# Side-chain changes in a minibinder against a lipocalin-like protein

The target was the lipocalin-like domain-containing protein of Ectothiorhodospira mobilis.

Target sequence: MPLLGCLSGCGPEAPLPHLGIWEVTRVVATEEGEEEADRKDALVGQRAVYTRHMAHFESMQCLRPQYTREPMPAGAGEPAVAGVEQAGSLQERIIISCRGKTLPPEQGGMLYLRDRDTLLMTWEGGILYLQRRSQGPSASY

Starting binder, 75 residues: QDDDEKAYAEAKREIMRALSKRKSDEAKELKKIASELFKKGEPSEDGEDILEAIKELLSFSGDNYASVRRILEAL

The two are predicted to dock like this:
Amino acid sequence: MPLLGCLSGCGPEAPLPHLGIWEVTRVVATEEGEEEADRKDALVGQRAVYTRHMAHFESMQCLRPQYTREPMPAGAGEPAVAGVEQAGSLQERIIISCRGKTLPPEQGGMLYLRDRDTLLMTWEGGILYLQRRSQGPSASY
Amino acid sequence: QDDDEKAYAEAKREIMRALSKRKSDEAKELKKIASELFKKGEPSEDGEDILEAIKELLSFSGDNYASVRRILEAL
């Protein structure tokens, strides 16, 4: 059946603003000793990849990821980034699921989009700041 | 069946074409790595998803070659 892709693509594709290649530029330790902070500092320069077919960072690899975009919770309802970012500075969060199961925050399962070029990622008890290094094709409209 | 094999082979060709358009030393190195890996690979569901991810990355603007290399070497 030459229209097999039609079955997969018959639903609308949601825009996904986080797709691309991102590089860790800063690590914020939220709860740990200095040894944990030193270990996470080695992550500066490492890259995360998000596409429609793969999410990948360090030991995390997810084929056929599902990305769920949500507005930021009202008020102080997001403790993972409380004290790291000012209220209202983050535009949305993106939840990553793999094979129908939500990835834990420790494995990069929660992303926060601050702006077009700045992404925050939960990772092993901390927050990674990432700068966009690549973006997908965009319509000029 | 035959359409699936064509799609897998077409993804490989699109990747090689995208790499051939670039003249950087990194793109030339990636082309050599991809050429060798594509000779021995067999179609699989994971392999197809990885090839599609590589194709997507190569369509992105900006510096993508280090990330593409890492994913290719995981094939």

All structures and outcomes below were computed predictions, and none was measured in the laboratory.

## S61Y

Swapping in S61Y left a far weaker predicted binder than the starting design, which remained the template, the best design so far. Ser61, in the binder loop between helices 3 and 4, had hydrogen-bonded to the backbone of target Gln135. With tyrosine there, the binder could not be placed reliably, suggesting that a bulky ring did not fit where the two backbones met.

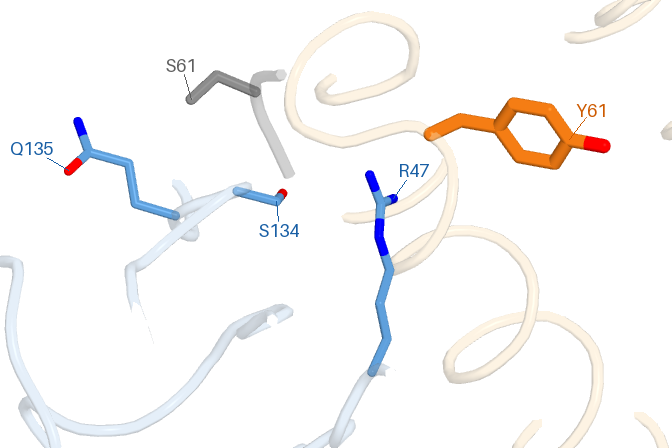
S61Y laid onto the earlier design's pose near target Arg47, Ser134 and Gln135, with the old side chain gray, the new one orange and target residues blue. Each close-up shows one of several predicted models, with close polar atoms joined by dashes; a bond that most other predictions lack is treated as absent in the text.

## E52L

With E52L, predicted binding to the target improved. Glu52 in binder helix 3 had rested against target His53, and leucine kept the same partner. The contacts therefore did not explain the gain, although shedding a negative charge at this spot may have helped. The mutant became the template.

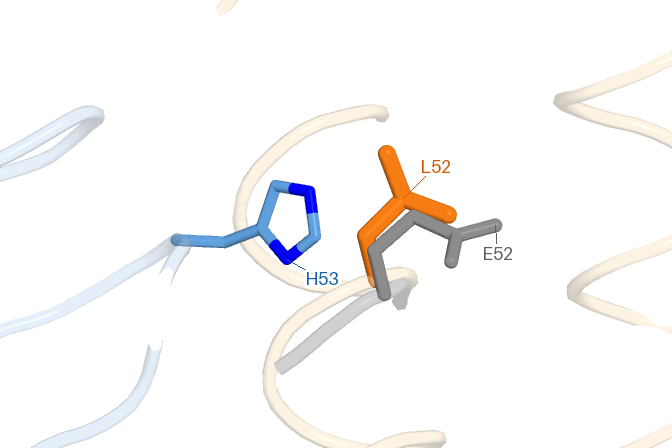
E52L beside target His53.

## E56R

E56R likely made a far poorer binder than the template. Glu56 in binder helix 3 had hydrogen-bonded to target Thr51 and His53 and to the backbone of Arg52, whereas the mutant had no dependable placement. A carboxylate accepts hydrogen bonds, and the longer, positive arginine donates them, so it was probably a poor match for this target loop.

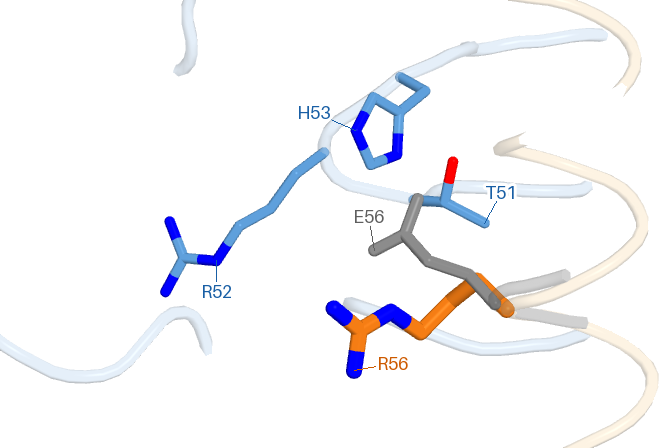
E56R with target Thr51, Arg52 and His53.

## D49Q

With D49Q, the binder ranked alongside the template in predicted binding. Asp49 in helix 3 had lain against target Leu63 and Arg64, forming a salt bridge with the latter. Glutamine kept the packing but traded the bridge for a hydrogen bond to target His53, while binder Glu56 lost its own bond to that histidine. Gains and losses may have cancelled, and the change was not kept.

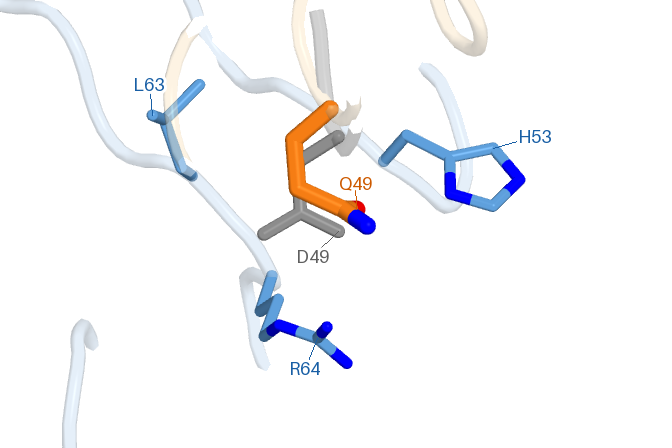
D49Q with target His53, Leu63 and Arg64.

## L57H

The binder was altered by L57H, and its modelled grip was greatly loosened. Leu57 in helix 3 had covered target Ile21, Val49 and Thr51, but no trustworthy arrangement emerged for the mutant. This largely nonpolar patch probably suited an aliphatic side chain much better than a flat, polar imidazole.

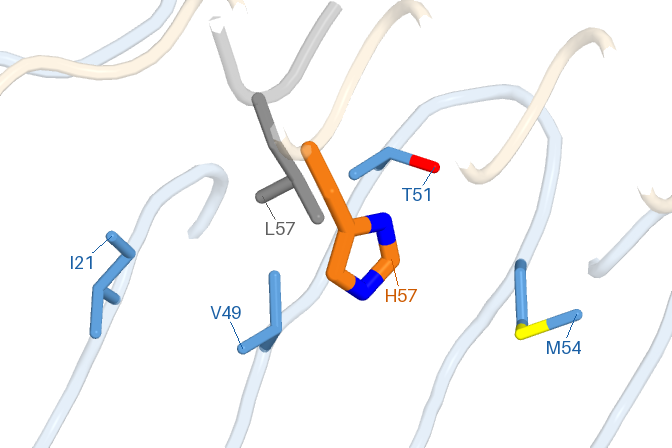
L57H with target Ile21, Val49, Thr51 and Met54.

## R70D

Introducing R70D gave a weaker predicted binder. Arg70 in binder helix 4 had leaned on target His56. Aspartate instead formed a salt bridge with target Arg47, and the backbone of binder Asp63 lost its hydrogen bond to that arginine. The new charge pair apparently did not repay the interactions given up.

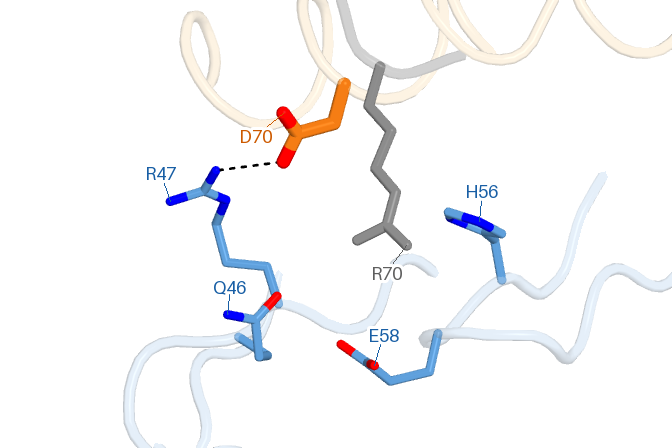
R70D with target Gln46, Arg47, His56 and Glu58.

## L52K

For L52K, computed binding stayed where it was. Lysine lay against target His53 from binder helix 3, just as leucine had. Since both did well where glutamate had done less well, the earlier gain plausibly came from removing the acid more than from any special fit of leucine. The template retained Leu52.

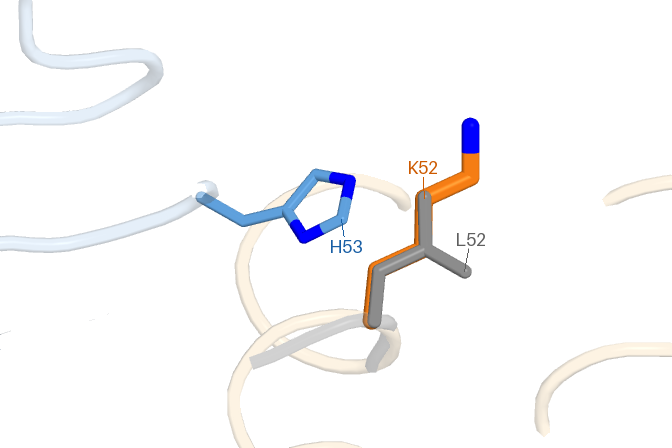
L52K beside target His53.

## E56S

The E56S mutant was likely a poorer binder than the template. Serine still touched target Thr51 but made none of the glutamate's hydrogen bonds to the Thr51 to His53 loop, presumably because it was too short. Binder Ser61 also lost a backbone hydrogen bond to target Ser134. A new salt bridge between binder Glu45 and target Arg64 did not appear to compensate.

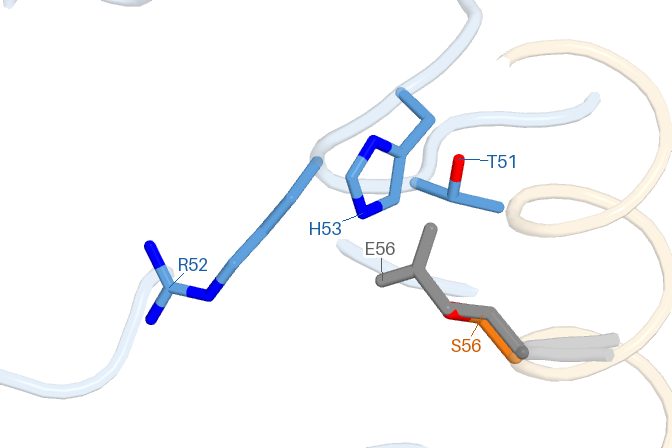
E56S with target Thr51, Arg52 and His53.

## F60V

With F60V, the binder was predicted to rank far below the template. Phe60, in the loop after binder helix 3, had nestled among target Gly20, Ile21, Thr51, Gln135, Gly136 and Pro137. Valine only grazed Gln135, and the backbone bond from binder Ser61 to target Ser134 disappeared. Glycines leave backbone exposed for a broad ring to lie on, and valine probably could not span that surface.

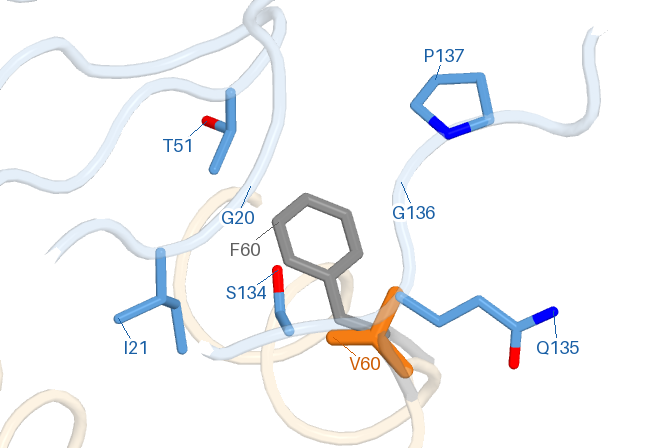
F60V with target Gly20, Ile21, Thr51 and Ser134 to Pro137.

## D63L

The change D63L loosened the binder's predicted grip. Asp63 in the binder loop had hydrogen-bonded through its backbone to target Arg47, whereas leucine merely brushed target Tyr141 and the whole binder shifted. Binder Ile33 and Glu36 now met target His56, and binder Leu37 met target Met54. In exchange, binder Ile50 left Met54, and binder Leu57 left target Ile21 and Thr51. An acidic residue near Arg47 may have helped hold the original orientation.

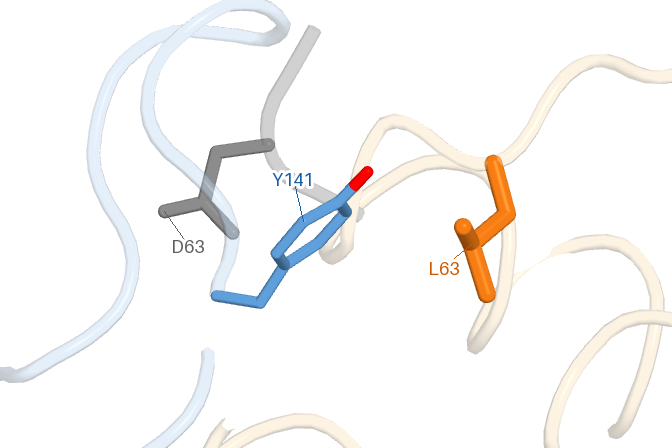
D63L near target Tyr141, with the old binder laid onto the new pose.

## G62V

Swapping in G62V was predicted to leave a much weaker binder. Gly62 in the binder loop had only skimmed target Arg133 and Ser134, and valine made fuller contact with both. However, binder Ile50 lost target Met54, and binder Glu56 lost its packing and hydrogen bond with target Arg52. The loop may have needed glycine's small size or backbone freedom, so that extra local contact came at the expense of helix 3.

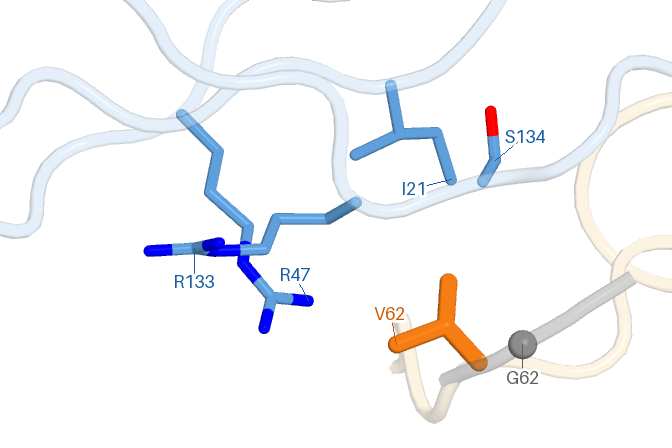
G62V with target Ile21, Arg47, Arg133 and Ser134.

## R70G

In the case of R70G, modelled binding got worse. Glycine gave up the arginine's contact with target His56 and found no lasting replacement. Both changes at position 70 had removed this contact, making it a possible common cause. Glycine and aspartate also favor helices less than arginine does, so helix 4 itself may have suffered.

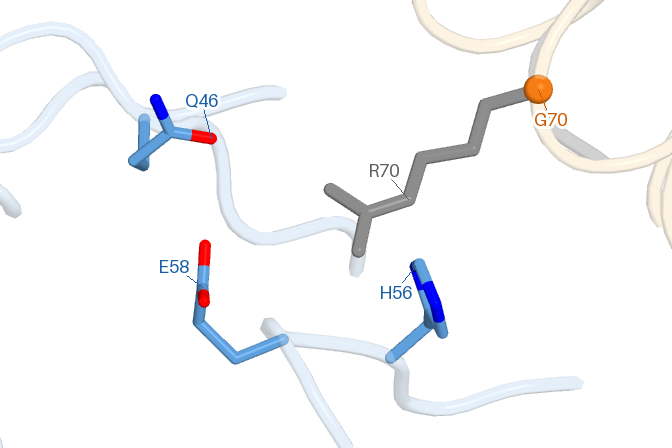
R70G with target Gln46, His56 and Glu58.

## S61T

S61T gave a binder likely on par with the template. Threonine preserved the serine's hydrogen bonds from the binder loop to target Ser134 and Gln135, and binder Glu45 gained a salt bridge with target Arg64. Set beside S61Y, this suggested that the site accepted a small hydroxyl side chain, with room for a methyl group but not a ring. Ser61 was retained.

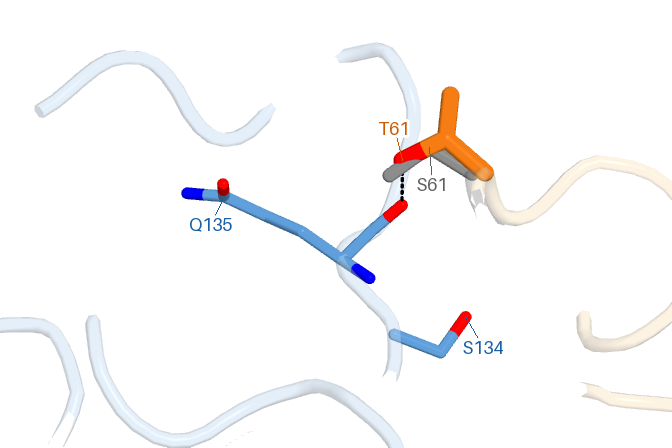
S61T with target Ser134 and Gln135.

## F60Y

With F60Y, the mutant likely ranked above the template as a binder. Tyrosine kept the ring's contacts with target Gly20, Thr51 and Gln135 to Pro137, and reached Leu19 in place of Ile21. No hydrogen bond was seen for the added hydroxyl, so the gain may have reflected better seating of the ring. Binder Arg70 lost its contact with target His56, which was evidently not indispensable. The template now carried E52L+F60Y.

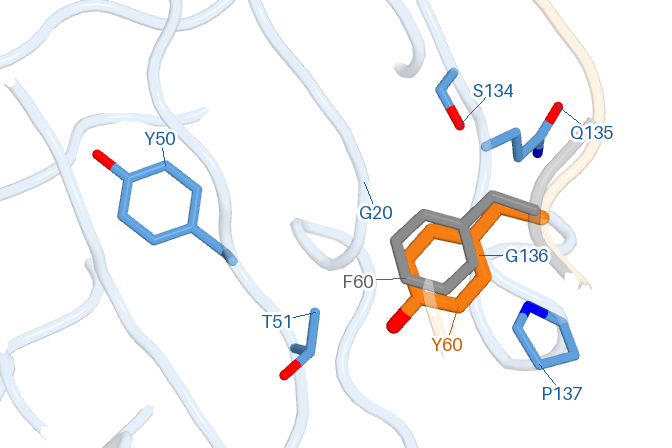
F60Y with target Gly20, Tyr50, Thr51 and Ser134 to Pro137.

## E36K

The binder was altered by E36K, and its expected grip remained as it was. Position 36 lay in binder helix 2, where neither glutamate nor lysine touched the target consistently. The charge reversal was probably too far from the interface to matter, and it was not carried forward.

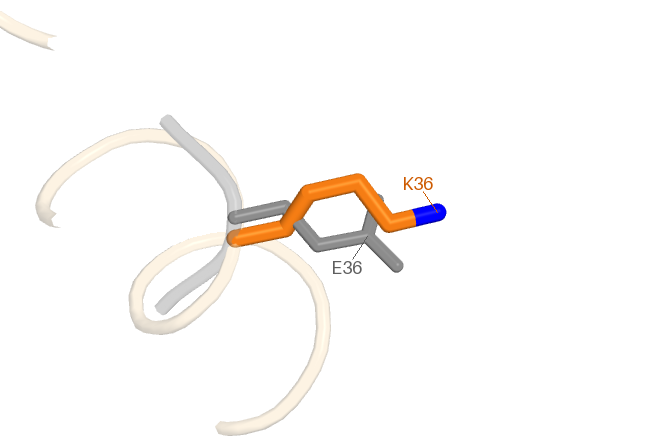
E36K, with no target residue close enough to be drawn.

## E56W

Introducing E56W left a far weaker predicted binder. Tryptophan abandoned the glutamate's hydrogen bonds to the target's Thr51 to His53 loop and settled on target Gly20, Ile21 and Thr51. The binder moved, separating its Asp49 from target Leu63, its Leu57 from Thr51 and its Tyr60 from Gly20. The indole seemed to compete for surface its neighbors had used. Together with the arginine and serine mutants, this pointed to a need for glutamate's reach and acceptor oxygens.

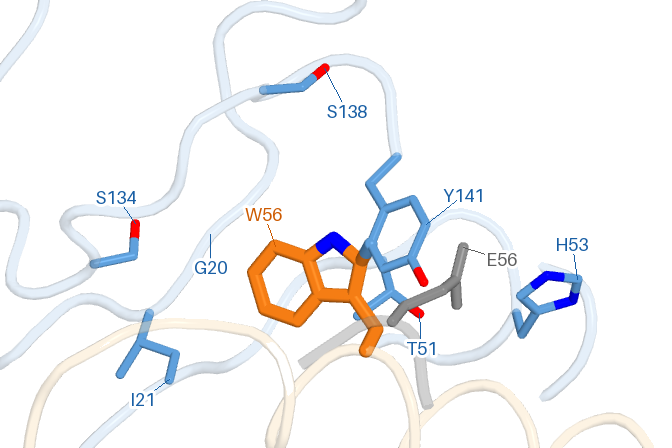
E56W with target Gly20, Ile21, Thr51, His53, Ser134, Ser138 and Tyr141.

## Y60S

With Y60S, predicted binding became much worse. Serine made a hydrogen bond to target Ser134 but gave up all of the ring's packing, and binder Glu56 lost its bond to target His53. As with valine, a small side chain apparently could not replace an aromatic one in this loop, even when it carried a hydroxyl.

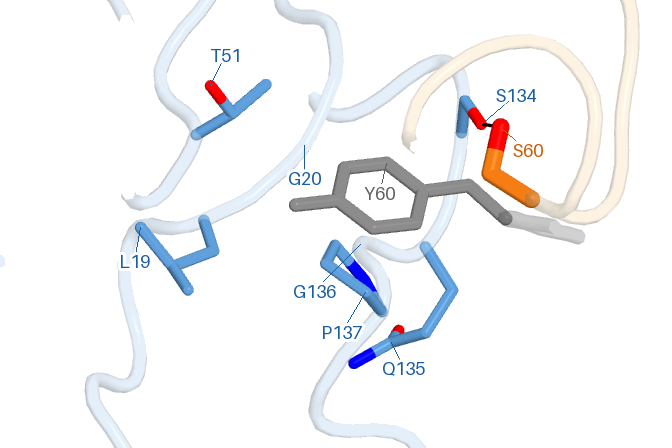
Y60S with target Leu19, Gly20, Thr51 and Ser134 to Pro137.

## L37T

L37T likely made a better binder than the template. Neither leucine nor threonine at this site in binder helix 2 made persistent contact with the target, so the contacts offered no explanation. An indirect effect on how the binder's helices packed was possible but not shown. The change was added to the template.

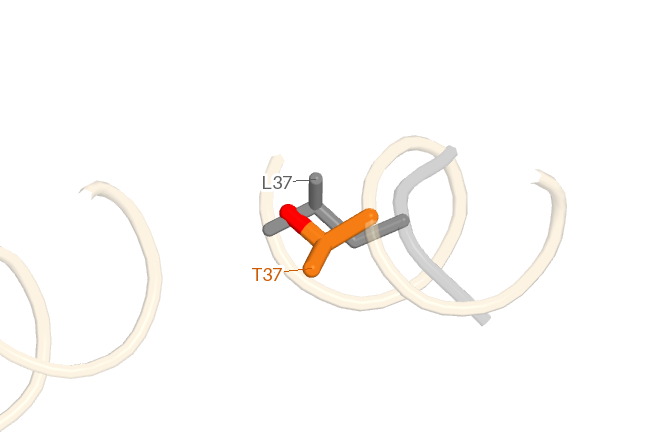
L37T, with no target residue near enough to be shown.

## L57V

With L57V, the binder fell below the template in predicted binding. Leu57 had spanned target Ile21, Val49 and Thr51, but valine reached only Ile21. Binder Tyr60 rearranged, gaining target Ile21 and a hydrogen bond to the backbone of Tyr50 while losing Leu19, Gln135 and Gly136. Taken with L57H, the result suggested that this helix 3 position needed length as well as nonpolar character. Leu57 was kept.

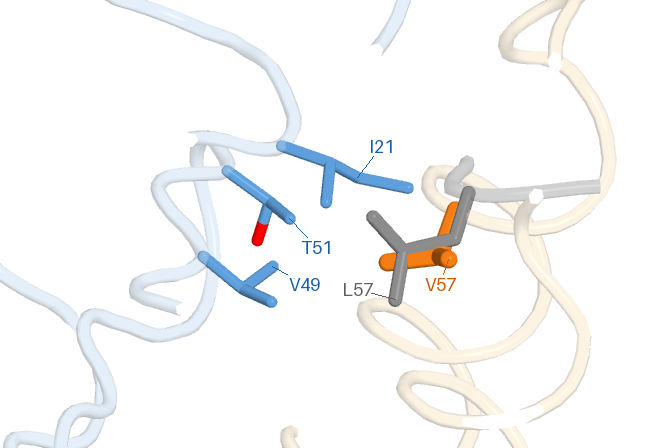
L57V with target Ile21, Val49 and Thr51.

## L37T+E52L+F60Y

The best design overall combined L37T+E52L+F60Y. It was predicted to bind far better than the starting design, and its interface was modelled with confidence.

Final sequence: QDDDEKAYAEAKREIMRALSKRKSDEAKELKKIASETFKKGEPSEDGEDILLAIKELLSYSGDNYASVRRILEAL

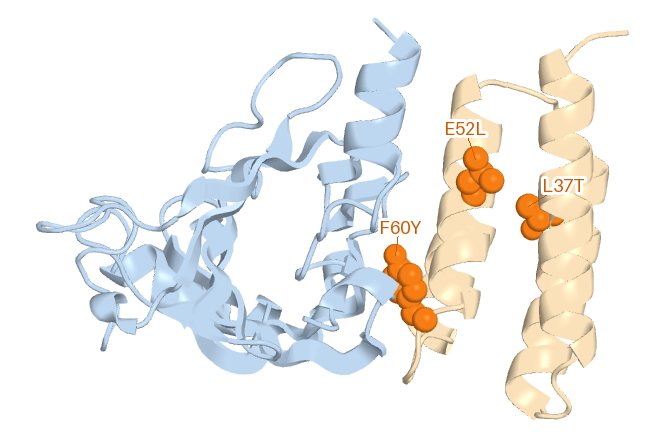
The final complex, with the target pale blue, the binder pale orange and the side chains of L37T+E52L+F60Y as orange spheres.

## What the predictions favored

Binder helix 3 and the following loop carried the interface. The predictions favored glutamate at position 56 to hydrogen-bond with the target's Thr51 to His53 loop, and leucine at 57 to cover target Ile21, Val49 and Thr51. At 60 they favored an aromatic ring against target Gly20 and Gln135 to Pro137, with tyrosine ahead of phenylalanine. The rest of the binder loop did best with serine or threonine at 61, glycine at 62 and aspartate at 63, near target Arg47. Binder Ile50, Ala53 and Ile71 added nonpolar packing around target Met54, although they were never varied.

Around this core, the predictions preferred leucine or lysine to glutamate at binder position 52, arginine to aspartate or glycine at 70 and, for unexplained reasons, threonine to leucine at 37. Glutamine at 49 and lysine at 36 were tolerated. They disfavored large side chains at 61, branching at 62, loss of the ring at 60, a shorter or polar residue at 57, and every replacement tried at 56 and 63. A new contact was generally not worth having if it unseated Glu56, Leu57 or the aromatic ring of the binder.